A helical glutamate stood out in the binding site on Csm2, a bacterial CRISPR system Cms protein, because much of the starting nanobody's CDR2 loop was gathered around it.

Target sequence: MKMDKDSSLKLANKLSEDAKKIAQLWEGERGASKNKIRKFFSEFRRIERVYKNGGSTDESFYRILPQLKLIISKVYYDSQRSGNSLPMSIKSFFEKEIKSISVKEDFEEFMLYFEAILGFANLKN

Starting nanobody: DVQLVESGGGVVQPGGSLRLSCVASGYSVSSMSFGWYRQAPGKEREKVAHIARYGLISYADSAKGRFTISRDESKNTVYLQMNSLRPEDTAAYYCRAYVRDLGAFYWGQGTLVTVSS

Structure prediction before any mutation:
């Protein structure tokens, strides 16, 4: 049906064209370290595994939600400690995306989107 | 300032179809994630379908294959197409939105669906 097609096309564009644009922006940023960005992706993956081990339920999501929100502060703390700060645009990206996550489906969608960005990004160490 | 108004409920025979609508005002549906919930008499409210901000869709097991959630940004509306309705689908149906910029959930007032033989 048209409405199912529209939602599928929107998500497909987000995971392809939009994710590629974000990856290109990150590639152009000074300080967009592959190691730092993949470190945060690994932290999201760890939280995702806990969520899935809890059955991928609303309850298991609300158990990990505080850990997910703490990543915002970890992104800012990591930049302050290291002389090789992540660009503000990338810190803002994490803050905006994490603030958008309130239910388990938002988290699942974000994980797809972040993985797609990393799949397109050719970042330097 | 965000309002959600459901419509499309009614009385239908088993095997019938209904399309529920949830019209949003105050914010664009493109900036929200939505769920459809239902509450039958004497039961807890349960999520039946969800559509995330970028379009990821999920369904409860009881709804899979029969219900379809969709979003029409041009009409600022979210739909629930319900096919092959059964008496156990009888419930009040509510839409719920999450709006990031406001940090809050919003509920509609509900629309009643009755499936009777």
């Amino acid at each position: 049906m048209k409405m199912d097609k529209d939602s599928s096309l929107k998500l497909a564009n987000k995971l392809s064209e939009d994710a590629k644009k974000i990856a290109q922006l990150w590639e152009g940023e000074r300080g967009a370290s592959k190691n730092k960005i993949r470190k945060f992706f690994s932290e999201f993956r760890r939280i995702e595994r806990v969520y899935k081990n809890g059955g991928s339920t609303d309850e298991s999501f609300y158990r990990i939600l505080p850990q997910l929100k703490l990543i915002i502060s970890k992104v800012y703390y990591d930049s302050q400690r290291s002389g090789n700060s992540l660009p503000m645009s990338i810190k803002s990206f994490f803050e905006k995306e994490i603030k958008s996550i309130s239910v388990k489906e938002d988290f699942e969608e974000f994980m797809l989107y972040f993985e797609a960005i990393l799949g397109f990004a050719n970042l330097k160490n | 300032d965000v309002q959600l108004v459901e419509s499309g409920g009614g009385v239908v025979q088993p095997g019938g179809s209904l399309r529920l609508s949830c019209v949003a005002s105050g914010y664009s549906v493109s900036s929200m994630s939505f769920g459809w919930y239902r509450q039958a008499p004497g039961k807890e409210r349960e999520k039946v379908a969800h559509i995330a901000r970028y379009g990821l869709i999920s369904y409860a097991d009881s709804a899979k294959g029969r219900f379809t959630i969709s979003r029409d940004e041009s009409k600022n509306t979210v739909y629930l197409q319900m096919n092959s309705l059964r008496p156990e689908d009888t419930a009040a149906y509510y839409c719920r939105a999450y709006v990031r910029d406001l940090g809050a959930f919003y509920w509609g007032q509900g629309t009643l669906v009755t499936v009777s033989s």

That glutamate was E109. Around it the target presented other acidic residues (E97, E105, D106 and E108), along with L11, K14 and Y113. The binder's CDR3 lay against target K99, S100 and S102, and its framework K47 formed salt bridges with target D58 and E105.

All structures and binding outcomes here were computed, and none was measured. Each candidate was built on the baseline, the best design so far, and compared with it. Mutated residues always belong to the binder, and numbering runs sequentially along each chain rather than by an antibody scheme.

## Candidate 1: I51->V

I51 in CDR2 only grazed target S7. Shortening it to valine left predicted binding about the same, and the baseline stood. Valine grazed S7 too, so the missing methyl group probably mattered little. Elsewhere, binder S30 gained a backbone hydrogen bond to target K10.

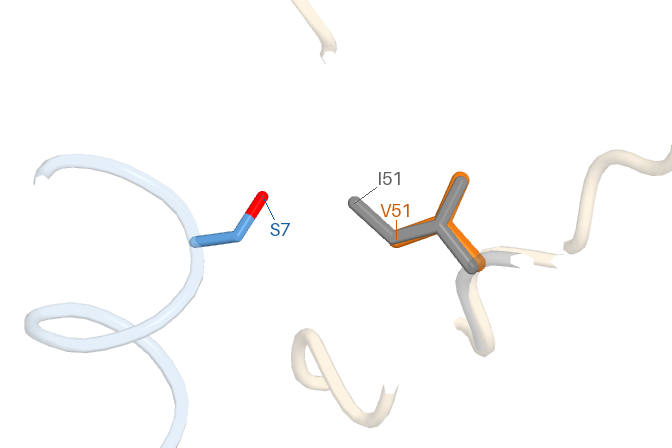
I51->V beside target S7, with the old side chain in gray, the new one in orange and the target in blue. Throughout, dashed lines are the polar contacts of just the one model drawn; the text counts only contacts that most of the models share.

## Candidate 2: R100->N

R100 in CDR3 rested against target K99 and S100. The calculation disfavored asparagine, and it was dropped. N100 reached only S100, and binder S33 lost its hydrogen bond to target D106. In this starting pose, arginine's reach may have helped to seat the loop.

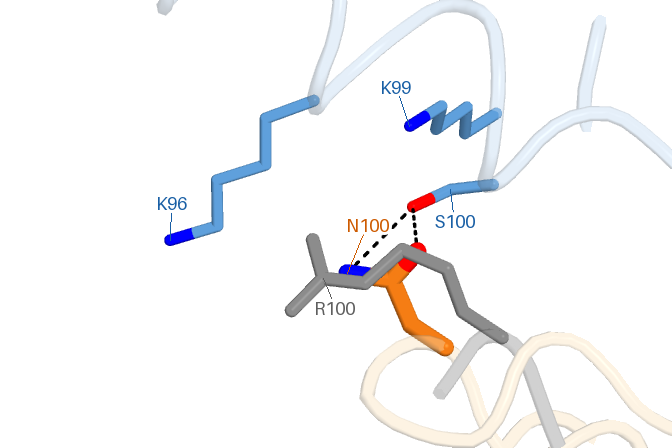
R100->N with target K96, K99 and S100.

## Candidate 3: A52->R and F105->Y

A52 in CDR2 sat against target E109, and F105 in CDR3 against target S102. With both mutated, predicted binding was far weaker, and the pair was discarded. The nanobody could no longer be placed reliably. Arginine may have been too bulky for alanine's space, although this candidate could not separate the two mutations.

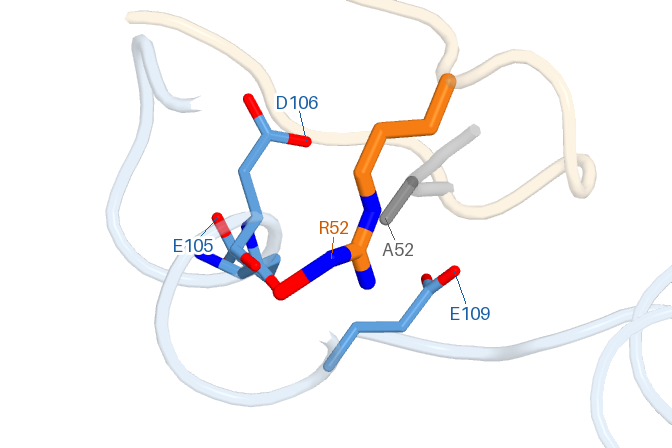
A52->R with target E105, D106 and E109.

## Candidate 4: Y54->F

The ring of Y54 in CDR2 lay against target K14, E109 and Y113. Its hydroxyl hydrogen-bonded to E97, and its backbone to L11 and E109. Phenylalanine was expected to leave affinity essentially unchanged and was not adopted. Of those contacts it lost only the E97 bond, suggesting that the hydroxyl was dispensable.

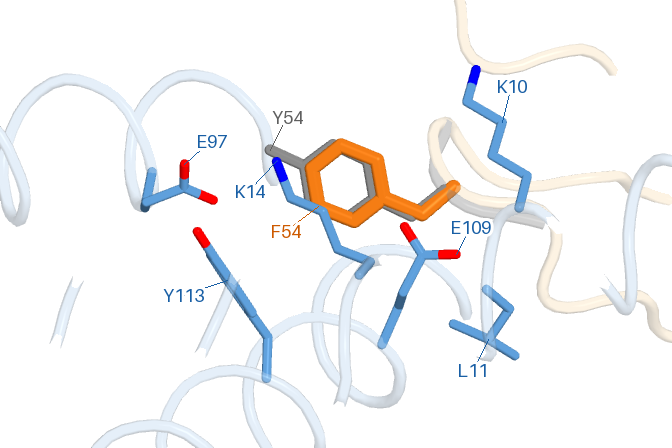
Y54->F among target L11, K14, E97, E109 and Y113.

## Candidate 5: Y54->G and S58->N

This CDR2 pair removed the ring lying on target K14, E109 and Y113 and replaced the serine bonded to target E105. It was expected to reduce affinity, so the baseline stayed. G54 kept only the backbone bonds, N58 still bonded to E105, and binder R53 came near the like charge of target K14. Lost ring packing was a plausible cause, but neither mutation was tested alone.

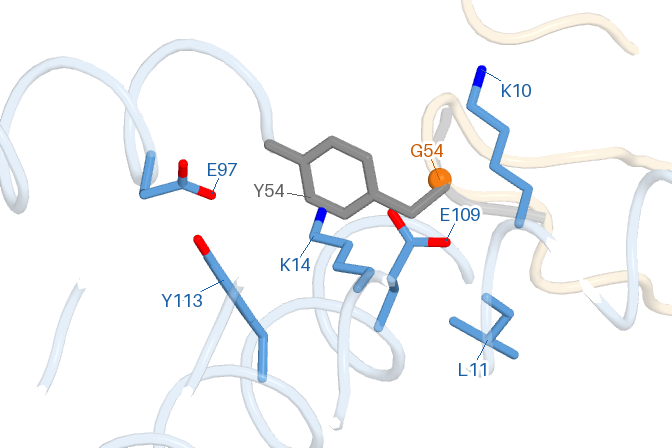
Y54->G among target L11, K14, E97, E109 and Y113.

## Candidate 6: Y54->R

Arginine replaced the same tyrosine, with its ring against target Y113 and its hydroxyl on target E97. The calculation favored this candidate, which became the baseline. R54 formed salt bridges with target D18 and E97 and lay along K14, L15, E109 and Y113. Its long stem probably stood in for the ring while its positive tip paired with the acids. Binder R100 also gained a salt bridge to E97, although the backbone bond to target L11 and the bridge from binder E73 to target K10 were lost.

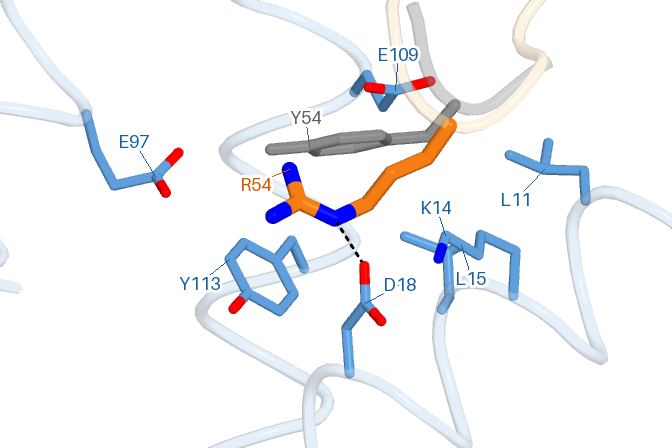
Y54->R with target K14, L15, D18, E97, E109 and Y113.

## Candidate 7: R53->L and D101->E

In the new baseline, R53 in CDR2 only brushed target E97, S100 and E109, while D101 in CDR3 had no lasting contact. Predicted binding was stronger, and both mutations were carried forward. L53 made a backbone hydrogen bond to target E109, whereas E101 still found no steady partner. Leucine may have let the loop settle onto E109, but the gain could not be assigned to either mutation.

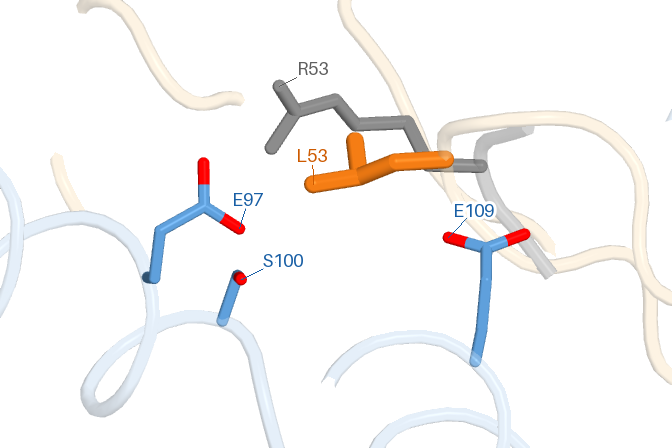
R53->L near target E97, S100 and E109.

## Candidate 8: S58->G

S58 touched target M1 and hydrogen-bonded to target E105. Removing its side chain was expected to enhance affinity, and glycine joined the baseline. G58 scarcely reached E105, but binder R54 gained a salt bridge to target E109. The local contacts did not explain the gain, though glycine's flexibility may have allowed CDR2 to adjust.

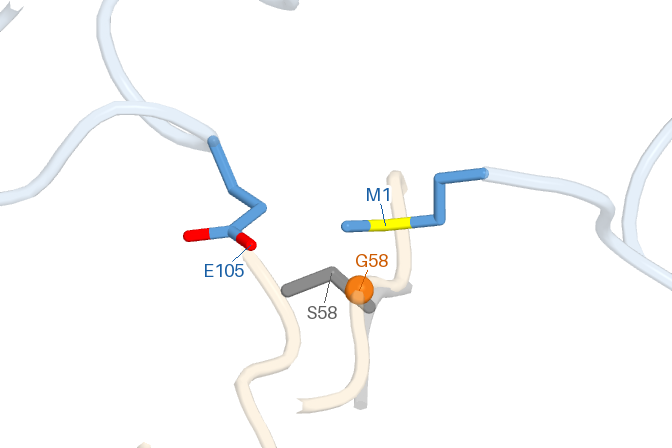
S58->G beside target M1 and E105.

## Candidate 9: S33->T

By now S33 in CDR1 made only glancing contact with target D106. Threonine was strongly disfavored by the calculation and was set aside. T33 pressed against target V103 and hydrogen-bonded to D106, but the nanobody shifted. Binder K47 lost its bridge to target D58 and approached the positive K104, while binder H50 left V103. The new local contacts apparently came at the expense of the framework's fit.

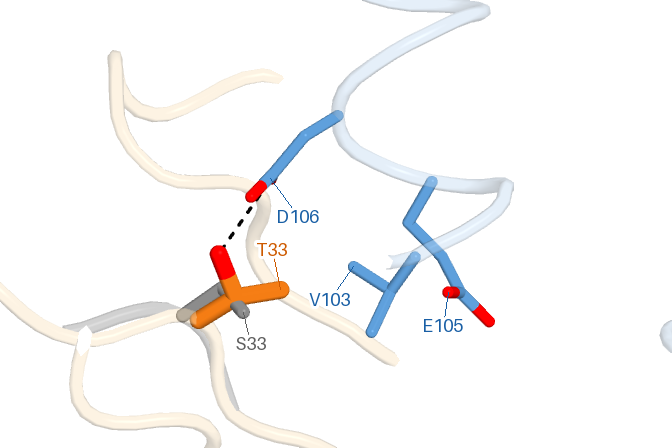
S33->T with target V103, E105 and D106, the old binder superimposed on the new pose.

## Candidate 10: F105->Y

F105, which rested on target S102, was now mutated alone. Predicted binding hardly moved, and phenylalanine stayed. Tyrosine kept the contact and added a hydrogen bond to the backbone of target K99, to no evident benefit. This pointed to A52->R as the likelier problem in candidate 3, although the baseline had since changed.

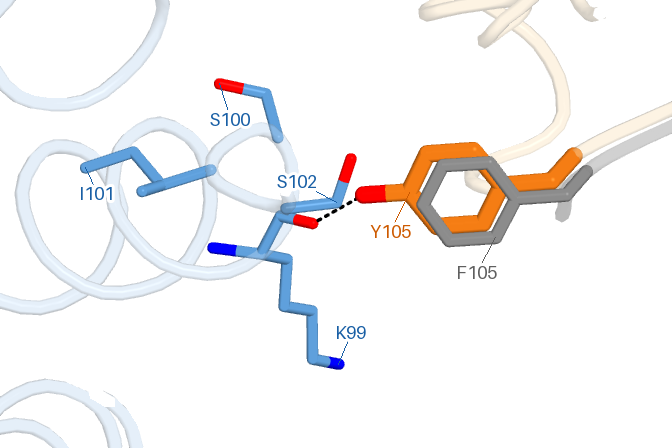
F105->Y with target K99, S100, I101 and S102.

## Candidate 11: S33->P and L56->I

S33 skimmed target D106, while L56 in CDR2 lay across target L11, E105, E108 and E109. The pair gave weaker predicted binding and was not kept. P33 still skimmed D106, I56 lost E108, and binder I57 came away from target M3. Either proline's rigidity or isoleucine's branching near the backbone could have disturbed the fit.

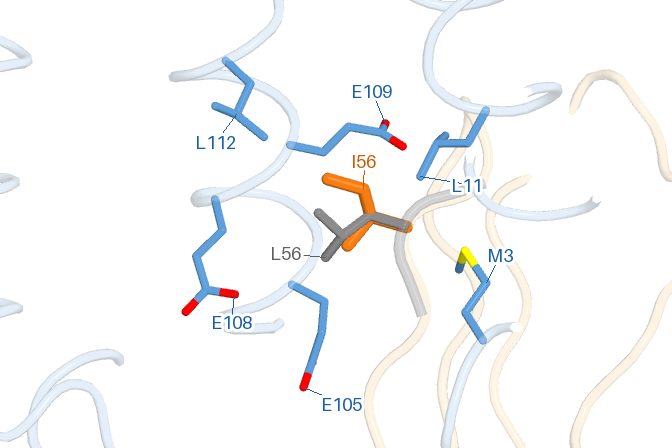
L56->I among target M3, L11, E105, E108 and E109.

## Candidate 12: R100->T

In this baseline R100 formed a salt bridge with target E97. The calculation was indifferent to threonine, so arginine remained. T100 had no persistent contact, suggesting that the bridge added little, perhaps because binder R54 already engaged E97. The earlier penalty for asparagine had arisen when R100 had different partners.

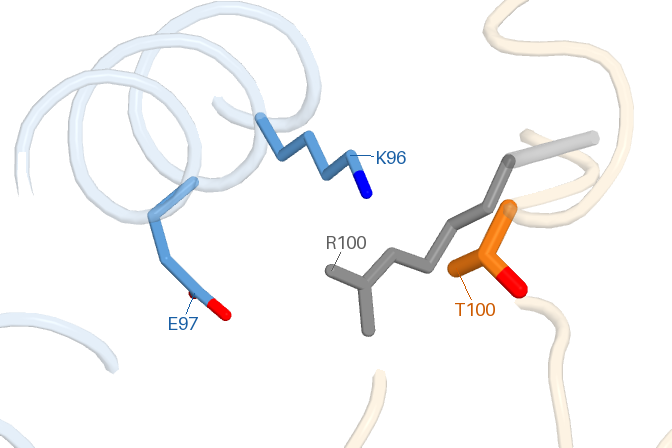
R100->T near target K96 and E97.

## Candidate 13: L56->M

L56 covered target L11, E105, E108 and E109, with its backbone bonded to E109. Expected affinity was similar with methionine, and the baseline held. M56 preserved all of this and also reached target M1. A flexible hydrophobic chain seemed to cover the patch about as well as leucine.

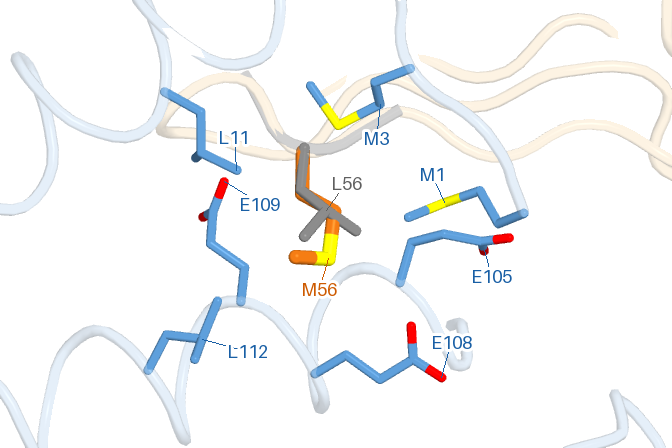
L56->M among target M1, L11, E105, E108 and E109.

## Candidate 14: L53->F

At this stage L53 touched target S100 and E109 only lightly. Phenylalanine was neither favored nor disfavored by the calculation, and leucine was retained. F53 leaned on S100 and made a backbone bond to E109, while binder K47 lost contact with target V103. The position appeared to have room for a ring without needing one.

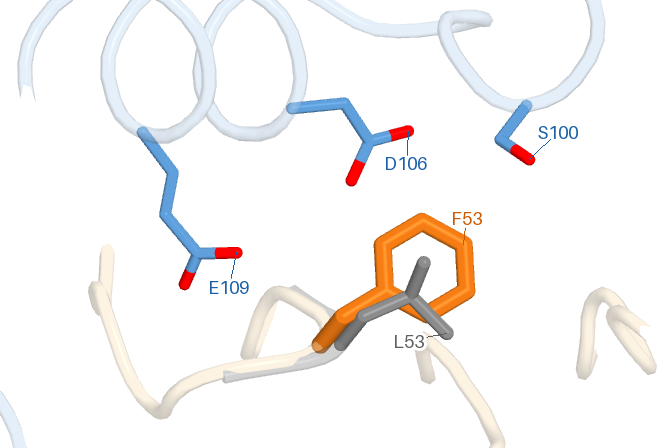
L53->F with target S100, D106 and E109.

## Candidate 15: A52->K and R54->N

A52 abutted target E109, and R54 formed salt bridges with target D18, E97 and E109. Together the mutations were expected to reduce affinity sharply, and both were rejected. No dependable pose emerged. Crowding by lysine, loss of arginine's reach and charge, or both could have been responsible.

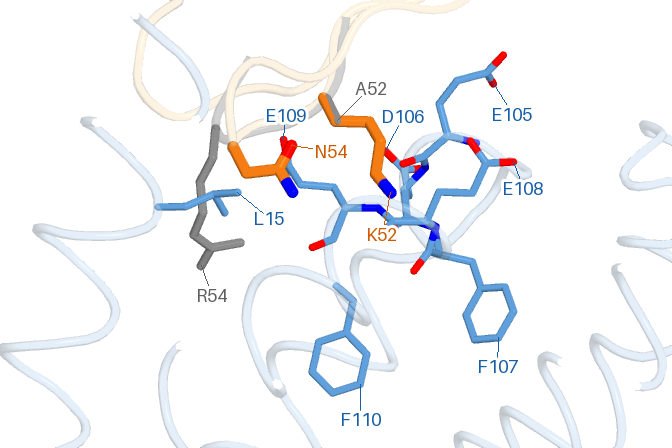
R54->N and A52->K superimposed on the earlier design's pose, with target L15, E105, D106, E108 and E109.

## Candidate 16: R100->Y

Tyrosine replaced the CDR3 arginine that paired with target E97. Predicted binding stayed level, leaving the baseline in place. Y100 lay against target K96 and E97 and hydrogen-bonded to the latter. As with threonine, a positive charge seemed unnecessary here in this baseline.

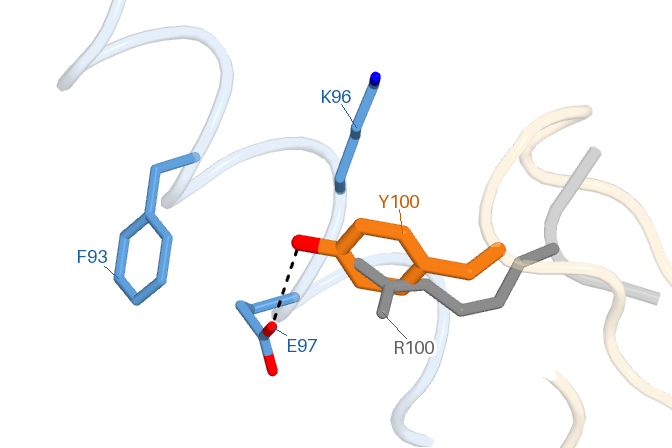
R100->Y beside target F93, K96 and E97.

## Candidate 17: G55->L

G55 in CDR2 hydrogen-bonded through its backbone to target E109. The calculation heavily disfavored leucine, and glycine stayed. The modelled complex was too uncertain to show contacts. The loop may have needed a backbone shape that glycine adopts easily, or simply lacked room for so large a side chain.

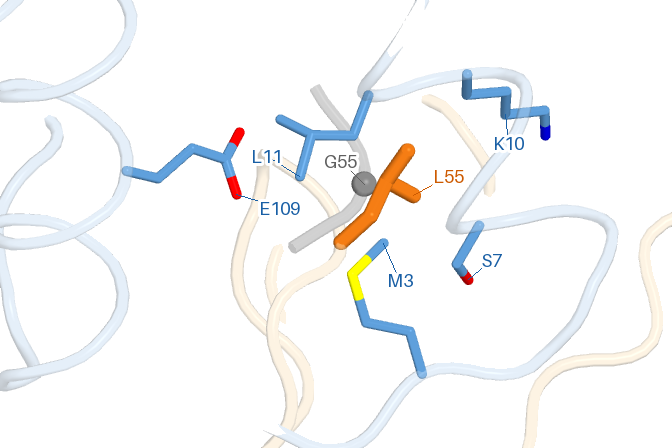
G55->L with target M3, S7, K10, L11 and E109.

## Candidate 18: R54->T

R54 stretched along target K14, L15 and Y113 and paired with the acids D18, E97 and E109. Predicted binding was much weaker with threonine, which was not kept. The nanobody had no trustworthy placement. A short, branched, neutral side chain presumably supplied neither the packing of the earlier aromatic rings nor arginine's salt bridges.

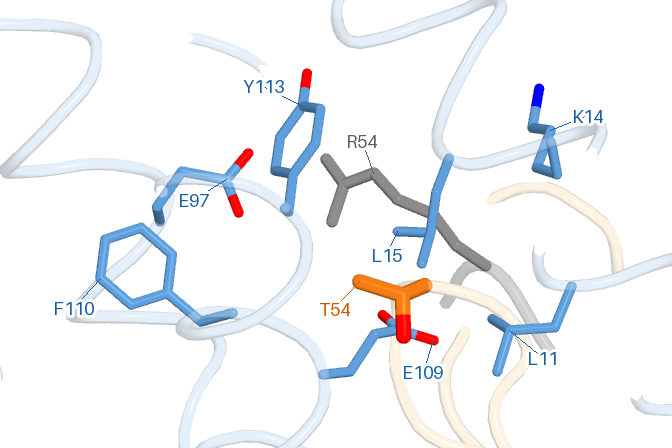
R54->T superimposed on the earlier design's pose, with target K14, L15, E97, E109 and Y113.

## The final design

The best design was candidate 8, carrying R53->L, Y54->R, S58->G and D101->E. Its predicted binding was far stronger than the starting nanobody's, and its interface was modelled with confidence.

Final sequence: DVQLVESGGGVVQPGGSLRLSCVASGYSVSSMSFGWYRQAPGKEREKVAHIALRGLIGYADSAKGRFTISRDESKNTVYLQMNSLRPEDTAAYYCRAYVRELGAFYWGQGTLVTVSS

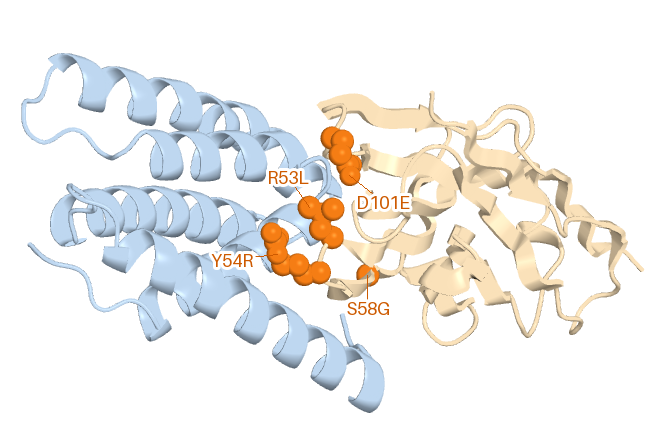
The whole final complex, with the target in pale blue, the binder in pale orange and side chains that differ from the start as orange spheres.

The predictions favored a binder whose CDR2 fitted closely around target E109. Binder position 54 called for a large side chain: aromatic rings served, but arginine did best, probably by combining packing with salt bridges to target D18, E97 and E109. Around it, the preferred binder residues were a small alanine at 52, glycine at 55 and 58, and leucine or methionine at 56. Leucine and phenylalanine were interchangeable at 53. Framework K47 and H50, never mutated, supported the interface near target D58, V103, E105 and D106.

Binder positions 100 and 105 tolerated the changes tried on the final design, but new hydrogen bonds there brought no predicted gain. The calculations argued against short side chains at 54, bulk at 55 and probably at 52, and threonine in place of serine at 33, where closer local contact came with a poorer modelled fit overall.